Researcher: The target is a bacterial haloacid dehalogenase: MQVVIFDFYGVIYNPLTSQPTAGLREFVELLNAQAVHCGVASSTQSSTIETFLQEHGLDSYFPVVIGSDKVTRIKPDPECYRAVAKAYTVQPADCIVIDDSLDAVAEAKQAGFETVFFGNDLDSFEKIATLLKL

The starting nanobody, numbered sequentially, is: QVQLVESGGGLVQAGDSLRLSCAASGLTSSILVMGWFRQAPGREREFVASIPVKGAATYGTDSVKGRFAISRDNAKNTMYLQMNSLKPEDTAVYYCAAVGWSSATDLEMYWGQGTQVTVSS

The two are predicted to dock like this:
Amino acid sequence: MQVVIFDFYGVIYNPLTSQPTAGLREFVELLNAQAVHCGVASSTQSSTIETFLQEHGLDSYFPVVIGSDKVTRIKPDPECYRAVAKAYTVQPADCIVIDDSLDAVAEAKQAGFETVFFGNDLDSFEKIATLLKL
Amino acid sequence: QVQLVESGGGLVQAGDSLRLSCAASGLTSSILVMGWFRQAPGREREFVASIPVKGAATYGTDSVKGRFAISRDNAKNTMYLQMNSLKPEDTAVYYCAAVGWSSATDLEMYWGQGTQVTVSS
């Protein structure tokens, strides 16, 4: 595992609180400690995502942000995930996509990414960290 | 649109240090990530290290971790690879690489011509 690709809305961003999702910072710190890159792939505009990350001191963990303005085809098309992989010079199989959209997760898996659906039994970063043995 | 020029390669003895430089020119404001790859004769090109313009460096294998250090000077658009405690198995052509935007929606990967590092026993 070399790259984790995060959805923004409902994954990084908690729309109920307008804050980062609980446990996100600790999760990306664990990934960083293991030399795992992080990126964002979202149907939200890149500048909106970048502003949010800066406001919460998270921007240094996400140097690659691929929003709707950086792709020609939005989710569930996997273009945005492929763009993060390309920026880090890795293959889809070297990446894990964390997204709360079933259609996006299905398309990402078909494109060769490993995937985690954020929801149901895996609705917290603590549970995902346990799954990934972090 | 981005040109990369490596320097600093050469012939050294096992245990020596060497510092590689990669100067970027052209559309450098579009660069997201820079890195080093290497290719020994008869082998596939392998990842050595990378550094995003903003963020922490990463290293390809445990054998280089702790011996090699990648850094950037953003003002000079120059990336460095400090290689310490060199071993004969580090002998390879070392390539600078960068990934950046070539248009609003296209990422492009750029390569330097490579610099030879030879480590004698």

Modeller: All structures and binding effects here come from computation, not measurement.

Researcher: The first step is Thr105 to Asn, in the nanobody's CDR3. The threonine rests against the target's Lys70, Val71 and Thr72. What happens?

Modeller: Predicted binding is much weaker, with no reliable placement on the target. Asparagine is polar too, but lacks threonine's methyl group and branching near the backbone, which may matter here. The starting design remains the incumbent, the best so far.

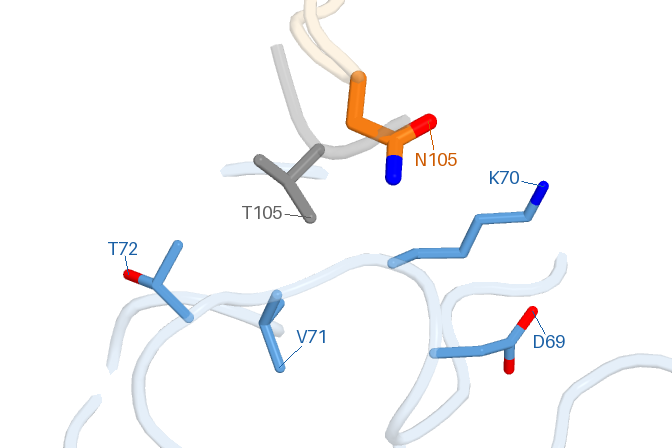
Thr105 to Asn near target residues Asp69 to Thr72, with the old side chain gray, the new one orange and the target blue. These views use one predicted model apiece and draw its polar contacts as dashes; the text counts only contacts that most of the models share.

Researcher: What about Met109 to Ile, also in CDR3, where methionine touches the target's Thr89?

Modeller: Predicted affinity increases, making this the incumbent. Isoleucine keeps Thr89 and adds the target's Lys86, perhaps fitting against the lysine's hydrocarbon stem. Elsewhere, the binder's Ser50 gains a hydrogen bond to the target's His37.

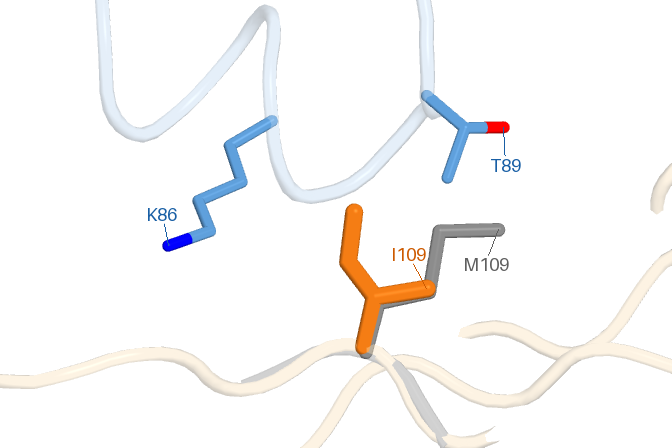
Met109 to Ile beside the target's Lys86 and Thr89.

Researcher: Next come Pro52 to Ile in CDR2 and Leu107 to Ala in CDR3. Proline meets the target's Pro63. Leucine lies against its Ala83, Lys86 and Ala87, with a backbone hydrogen bond to Lys86.

Modeller: The pair is predicted to be very harmful, leaving no dependable complex. Alanine would cover less of that helix, and losing proline could loosen CDR2, but the effects can't be separated.

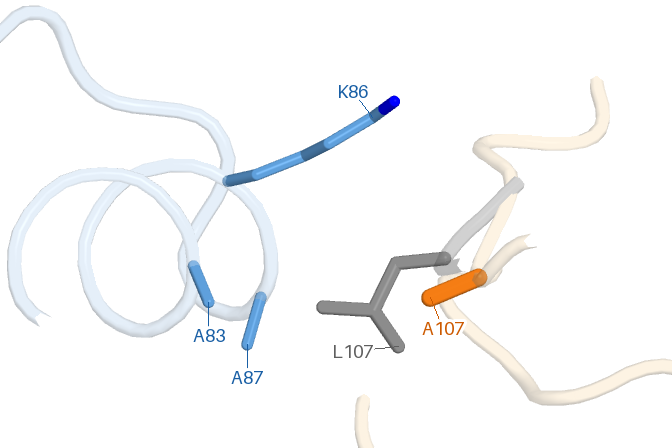
Leu107 to Ala, overlaid on the earlier pose, with the target's Ala83, Lys86 and Ala87.

Researcher: And Ser102 to Ala? This CDR3 serine has no lasting contact with the target.

Modeller: It is predicted to be harmless, without a gain, so the incumbent stays. Alanine also keeps clear of the target, and the hydroxyl seems dispensable.

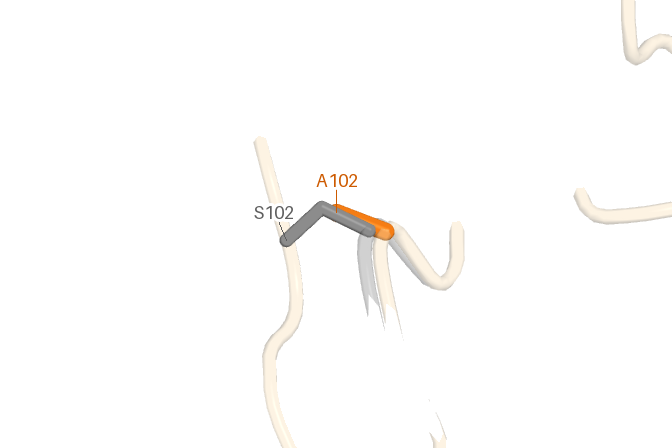
Ser102 to Ala, with no target residue close enough to draw.

Researcher: Now Tyr59 to Trp in CDR2, with Thr105 to Ile. Tyrosine grazes the target's Ala35, and threonine sits against its Lys70, Val71 and Thr72.

Modeller: Predicted affinity is about the same, and neither swap is kept. Tryptophan still only brushes Ala35, while isoleucine retains just Lys70. Isoleucine branches like threonine, which may explain why it fares better than asparagine, though the accompanying swap clouds the comparison.

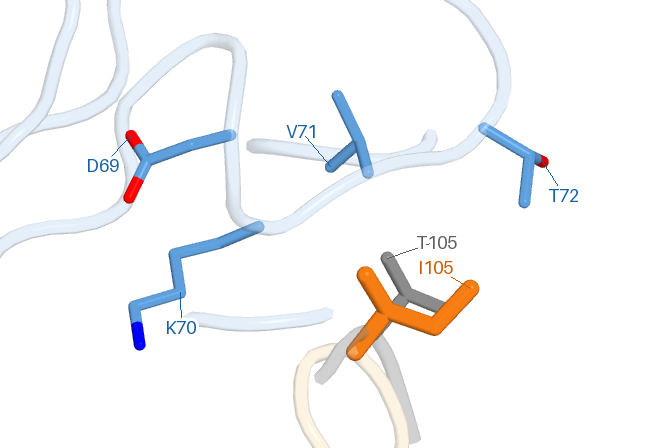
Thr105 to Ile beside the target's Asp69, Lys70, Val71 and Thr72.

Researcher: What does Thr105 to Ala do against that same target loop?

Modeller: Predicted affinity decreases sharply, and the nanobody finds no convincing position. A lone methyl group probably fills too little of the space threonine occupies.

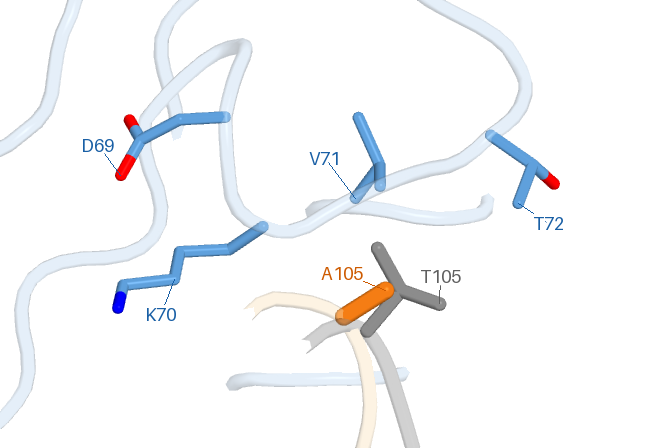
Thr105 to Ala facing target residues Asp69 to Thr72.

Researcher: Then Val99 to Phe, in CDR3. Valine contacts the target's Ala87.

Modeller: Predicted binding is far weaker, with no trustworthy arrangement of the two proteins. An aromatic ring may be too large for the gap beside that helix.

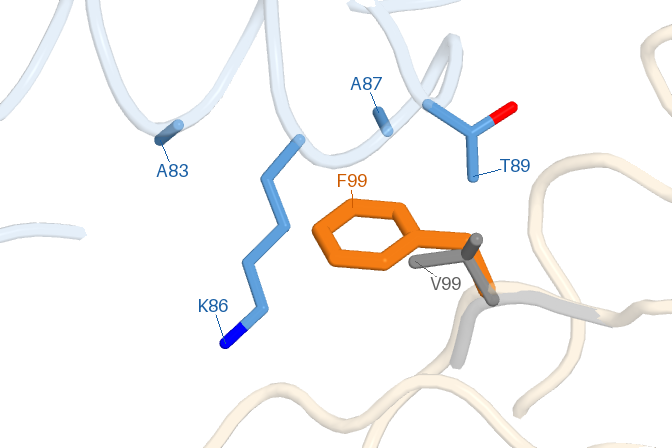
Val99 to Phe, overlaid on the earlier pose, near the target's Ala83, Lys86, Ala87 and Thr89.

Researcher: In CDR1, Leu32 touches the target's Val64. How does Leu32 to Gly fare?

Modeller: It is predicted to be very harmful, and the binding position becomes uncertain. Glycine removes the hydrophobic side chain and frees the backbone, either of which could unsettle the loop.

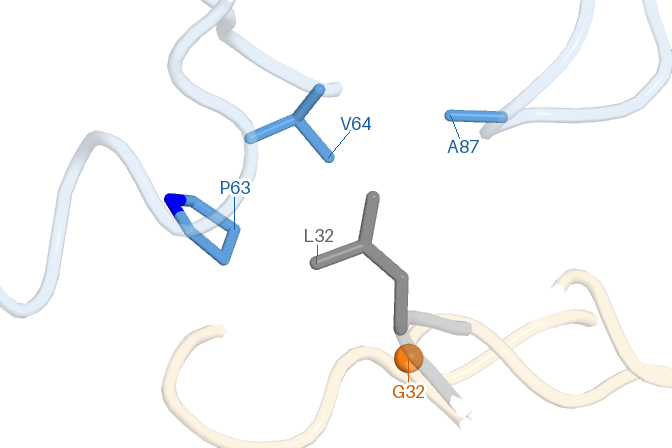
Leu32 to Gly, overlaid on the earlier pose, near the target's Pro63, Val64 and Ala87.

Researcher: And Leu32 to Tyr, beside that same Val64, together with Ala56 to Leu? This CDR2 alanine skims the target's Ser60.

Modeller: Predicted affinity is much lower, without a credible complex. Both swaps add bulk, so crowding is plausible, but neither can be blamed individually.

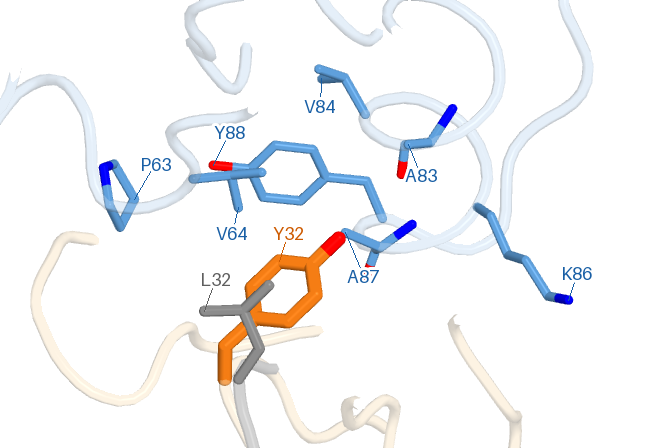
Leu32 to Tyr, overlaid on the earlier pose, near the target's Pro63, Val64, Ala87 and Tyr88.

Researcher: The next step is Val99 to Met, again opposite the target's Ala87.

Modeller: Predicted affinity decreases steeply, and no clear binding position emerges. Flexible methionine fares as poorly as phenylalanine, suggesting this site needs something short or branched like valine.

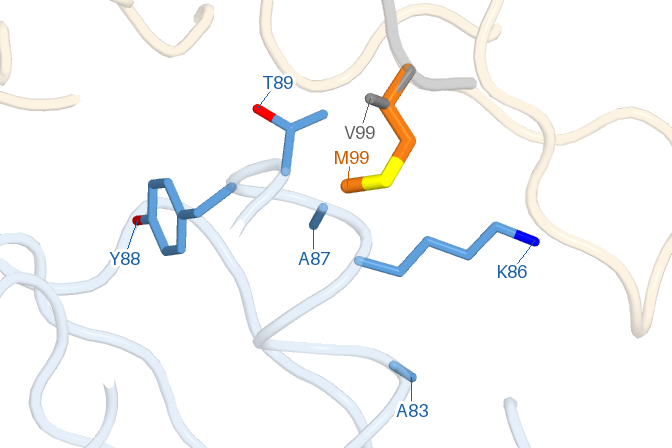
Val99 to Met, overlaid on the earlier pose, near the target's Ala83 and Lys86 to Thr89.

Researcher: How about Ala57 to Leu in CDR2, with Ile109 to Glu? Alanine makes no regular contact, while isoleucine meets the target's Lys86 and Thr89.

Modeller: Predicted binding is stronger, and both swaps enter the incumbent. Leucine reaches the target's Asn32, whereas glutamate only grazes Lys86 and Thr89. The binder's Thr58 loses its contact and hydrogen bond with the target's His37. Leucine's reach or glutamate's charge near lysine might outweigh that, but no salt bridge appears and the credit is unresolved.

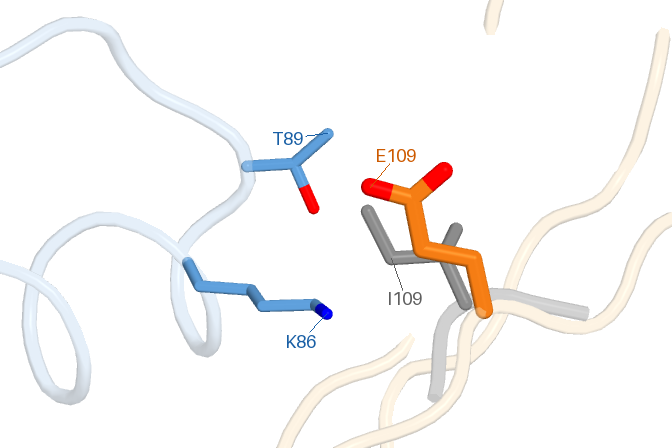
Ile109 to Glu beside the target's Lys86 and Thr89.

Researcher: Now Ala56 to Asp, where alanine lightly touches the target's Ser60.

Modeller: This is predicted to be helpful and is carried forward. Aspartate has no persistent target contact, but the binder's Leu57 gains the target's His37, and its Tyr59 gains the target's Gln2. The benefit may be indirect, through how CDR2 sits.

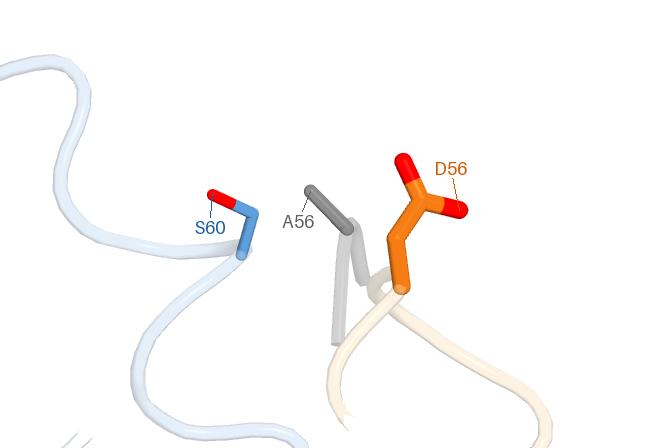
Ala56 to Asp near the target's Ser60.

Researcher: What about Leu107 to Trp plus Glu109 to Trp? Leucine still covers the target's Ala83, Lys86 and Ala87 and keeps its backbone hydrogen bond; glutamate brushes its Lys86 and Thr89.

Modeller: Predicted binding is much weaker, with no reliable fit. Two large rings may overcrowd the helix surface, though either alone could be responsible.

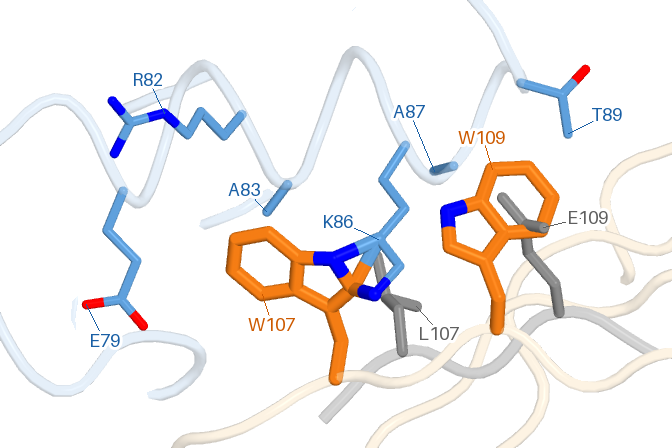
Leu107 to Trp and Glu109 to Trp near the target's Glu79, Arg82, Ala83, Lys86, Ala87 and Thr89.

Researcher: Ser102 to Ala comes up on this incumbent, with serine still clear of the target.

Modeller: Predicted affinity is essentially unchanged, so serine stays. Alanine again makes no lasting contact. The binder's Leu57 picks up the target's Ala35, without evident benefit.

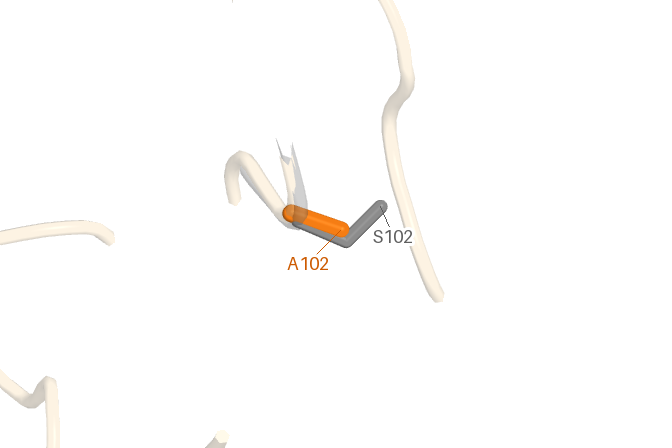
Ser102 to Ala, with no target residue within drawing range.

Researcher: And Leu32 to Arg? By now leucine only grazes the target's Ala87.

Modeller: The swap is predicted to be very harmful, leaving the placement unresolved. Such a light contact doesn't explain that. Given the glycine and tyrosine variants, leucine may support the loop's shape, and a long, charged side chain would suit these largely nonpolar surroundings poorly.

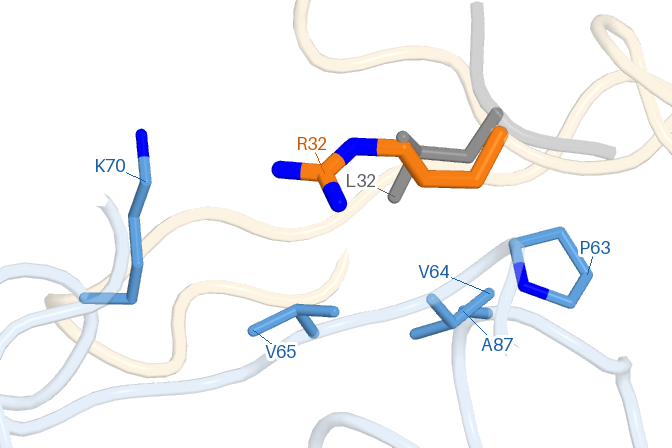
Leu32 to Arg, overlaid on the earlier pose, near the target's Pro63, Val64, Val65, Lys70 and Ala87.

Researcher: Next are Leu57 to Phe and Tyr59 to Pro. Leucine contacts the target's Asn32 and His37, and tyrosine its Gln2, Ala35 and His37.

Modeller: Predicted affinity is higher, giving a new incumbent. Phenylalanine lies against Ala35 and His37, and proline against Ala35. On the binder, Phe47 now meets Gln2, Ser50 gains a backbone hydrogen bond with His37, and Gly60 forms a backbone-to-backbone one with the target's Ala33, although Pro52 loses touch with His37. A flat ring and a compact proline may let the backbones approach, but neither swap is isolated.

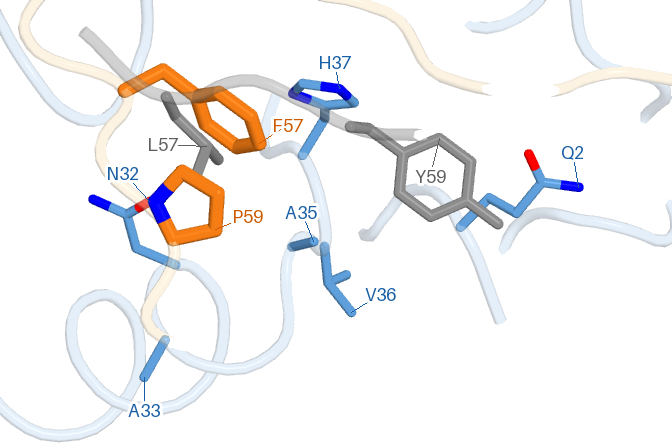
Leu57 to Phe and Tyr59 to Pro with the target's Gln2, Asn32, Ala33, Ala35, Val36 and His37.

Researcher: What does Thr105 to Ala do in this setting? Threonine still touches the target's Lys70, Val71 and Thr72.

Modeller: Predicted binding is weaker, though less drastically than before, and threonine stays. Alanine retains only Lys70. The binder's Thr61 also loses a backbone hydrogen bond with the target's Ala33, and its Val99 loses the target's Lys86. The remodelled CDR2 region may cushion the loss.

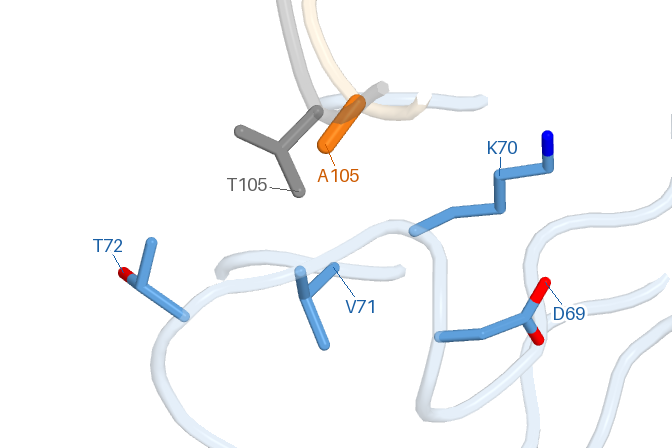
Thr105 to Ala beside the target's Asp69, Lys70, Val71 and Thr72.

Researcher: Which design is best overall?

Modeller: The incumbent carrying Asp56, Phe57, Pro59 and Glu109. Its predicted binding is much stronger than the starting design's, and its interface is modelled with confidence: QVQLVESGGGLVQAGDSLRLSCAASGLTSSILVMGWFRQAPGREREFVASIPVKGDFTPGTDSVKGRFAISRDNAKNTMYLQMNSLKPEDTAVYYCAAVGWSSATDLEEYWGQGTQVTVSS

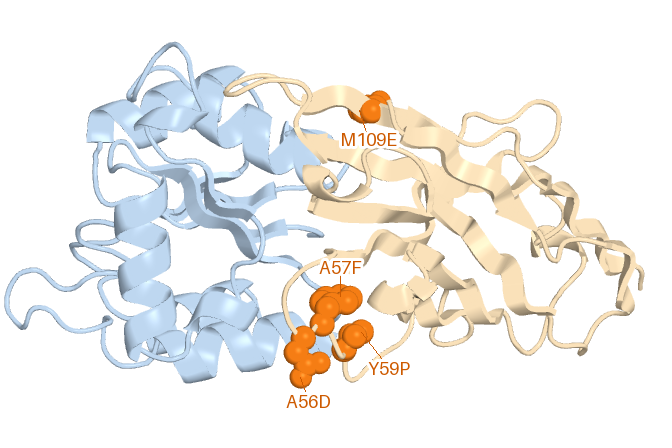
The final complex, with the target pale blue, the binder pale orange and side chains that differ from the start as orange spheres.

Researcher: So what does this target want from a binder?

Modeller: The predictions favor small to medium hydrophobic side chains against the target's Ala83 to Tyr88 helix, supplied by the binder's Val33, Val99 and Leu107, with Phe37 against the neighbouring Thr89. Binder position 105 seems to need branching, with threonine covering the target's Lys70 to Thr72, while Trp101 meets its Ile66 and Lys70. Leucine is favored at binder position 32 despite little direct contact.

Around the target's Ala33 to His37, they favor the binder's Phe57 and Pro59 together, Asp56 alongside, and hydrogen bonds from Ser50 and the Gly60 and Thr61 backbone. The binder's Phe47 and Pro52 add contacts with the target's Gln2 and Pro63. Binder position 102 accepts serine or alanine, and 109 tolerates isoleucine or glutamate.

They argue against larger side chains at binder position 99, alanine or asparagine at 105, glycine or arginine at 32, and paired tryptophans at 107 and 109.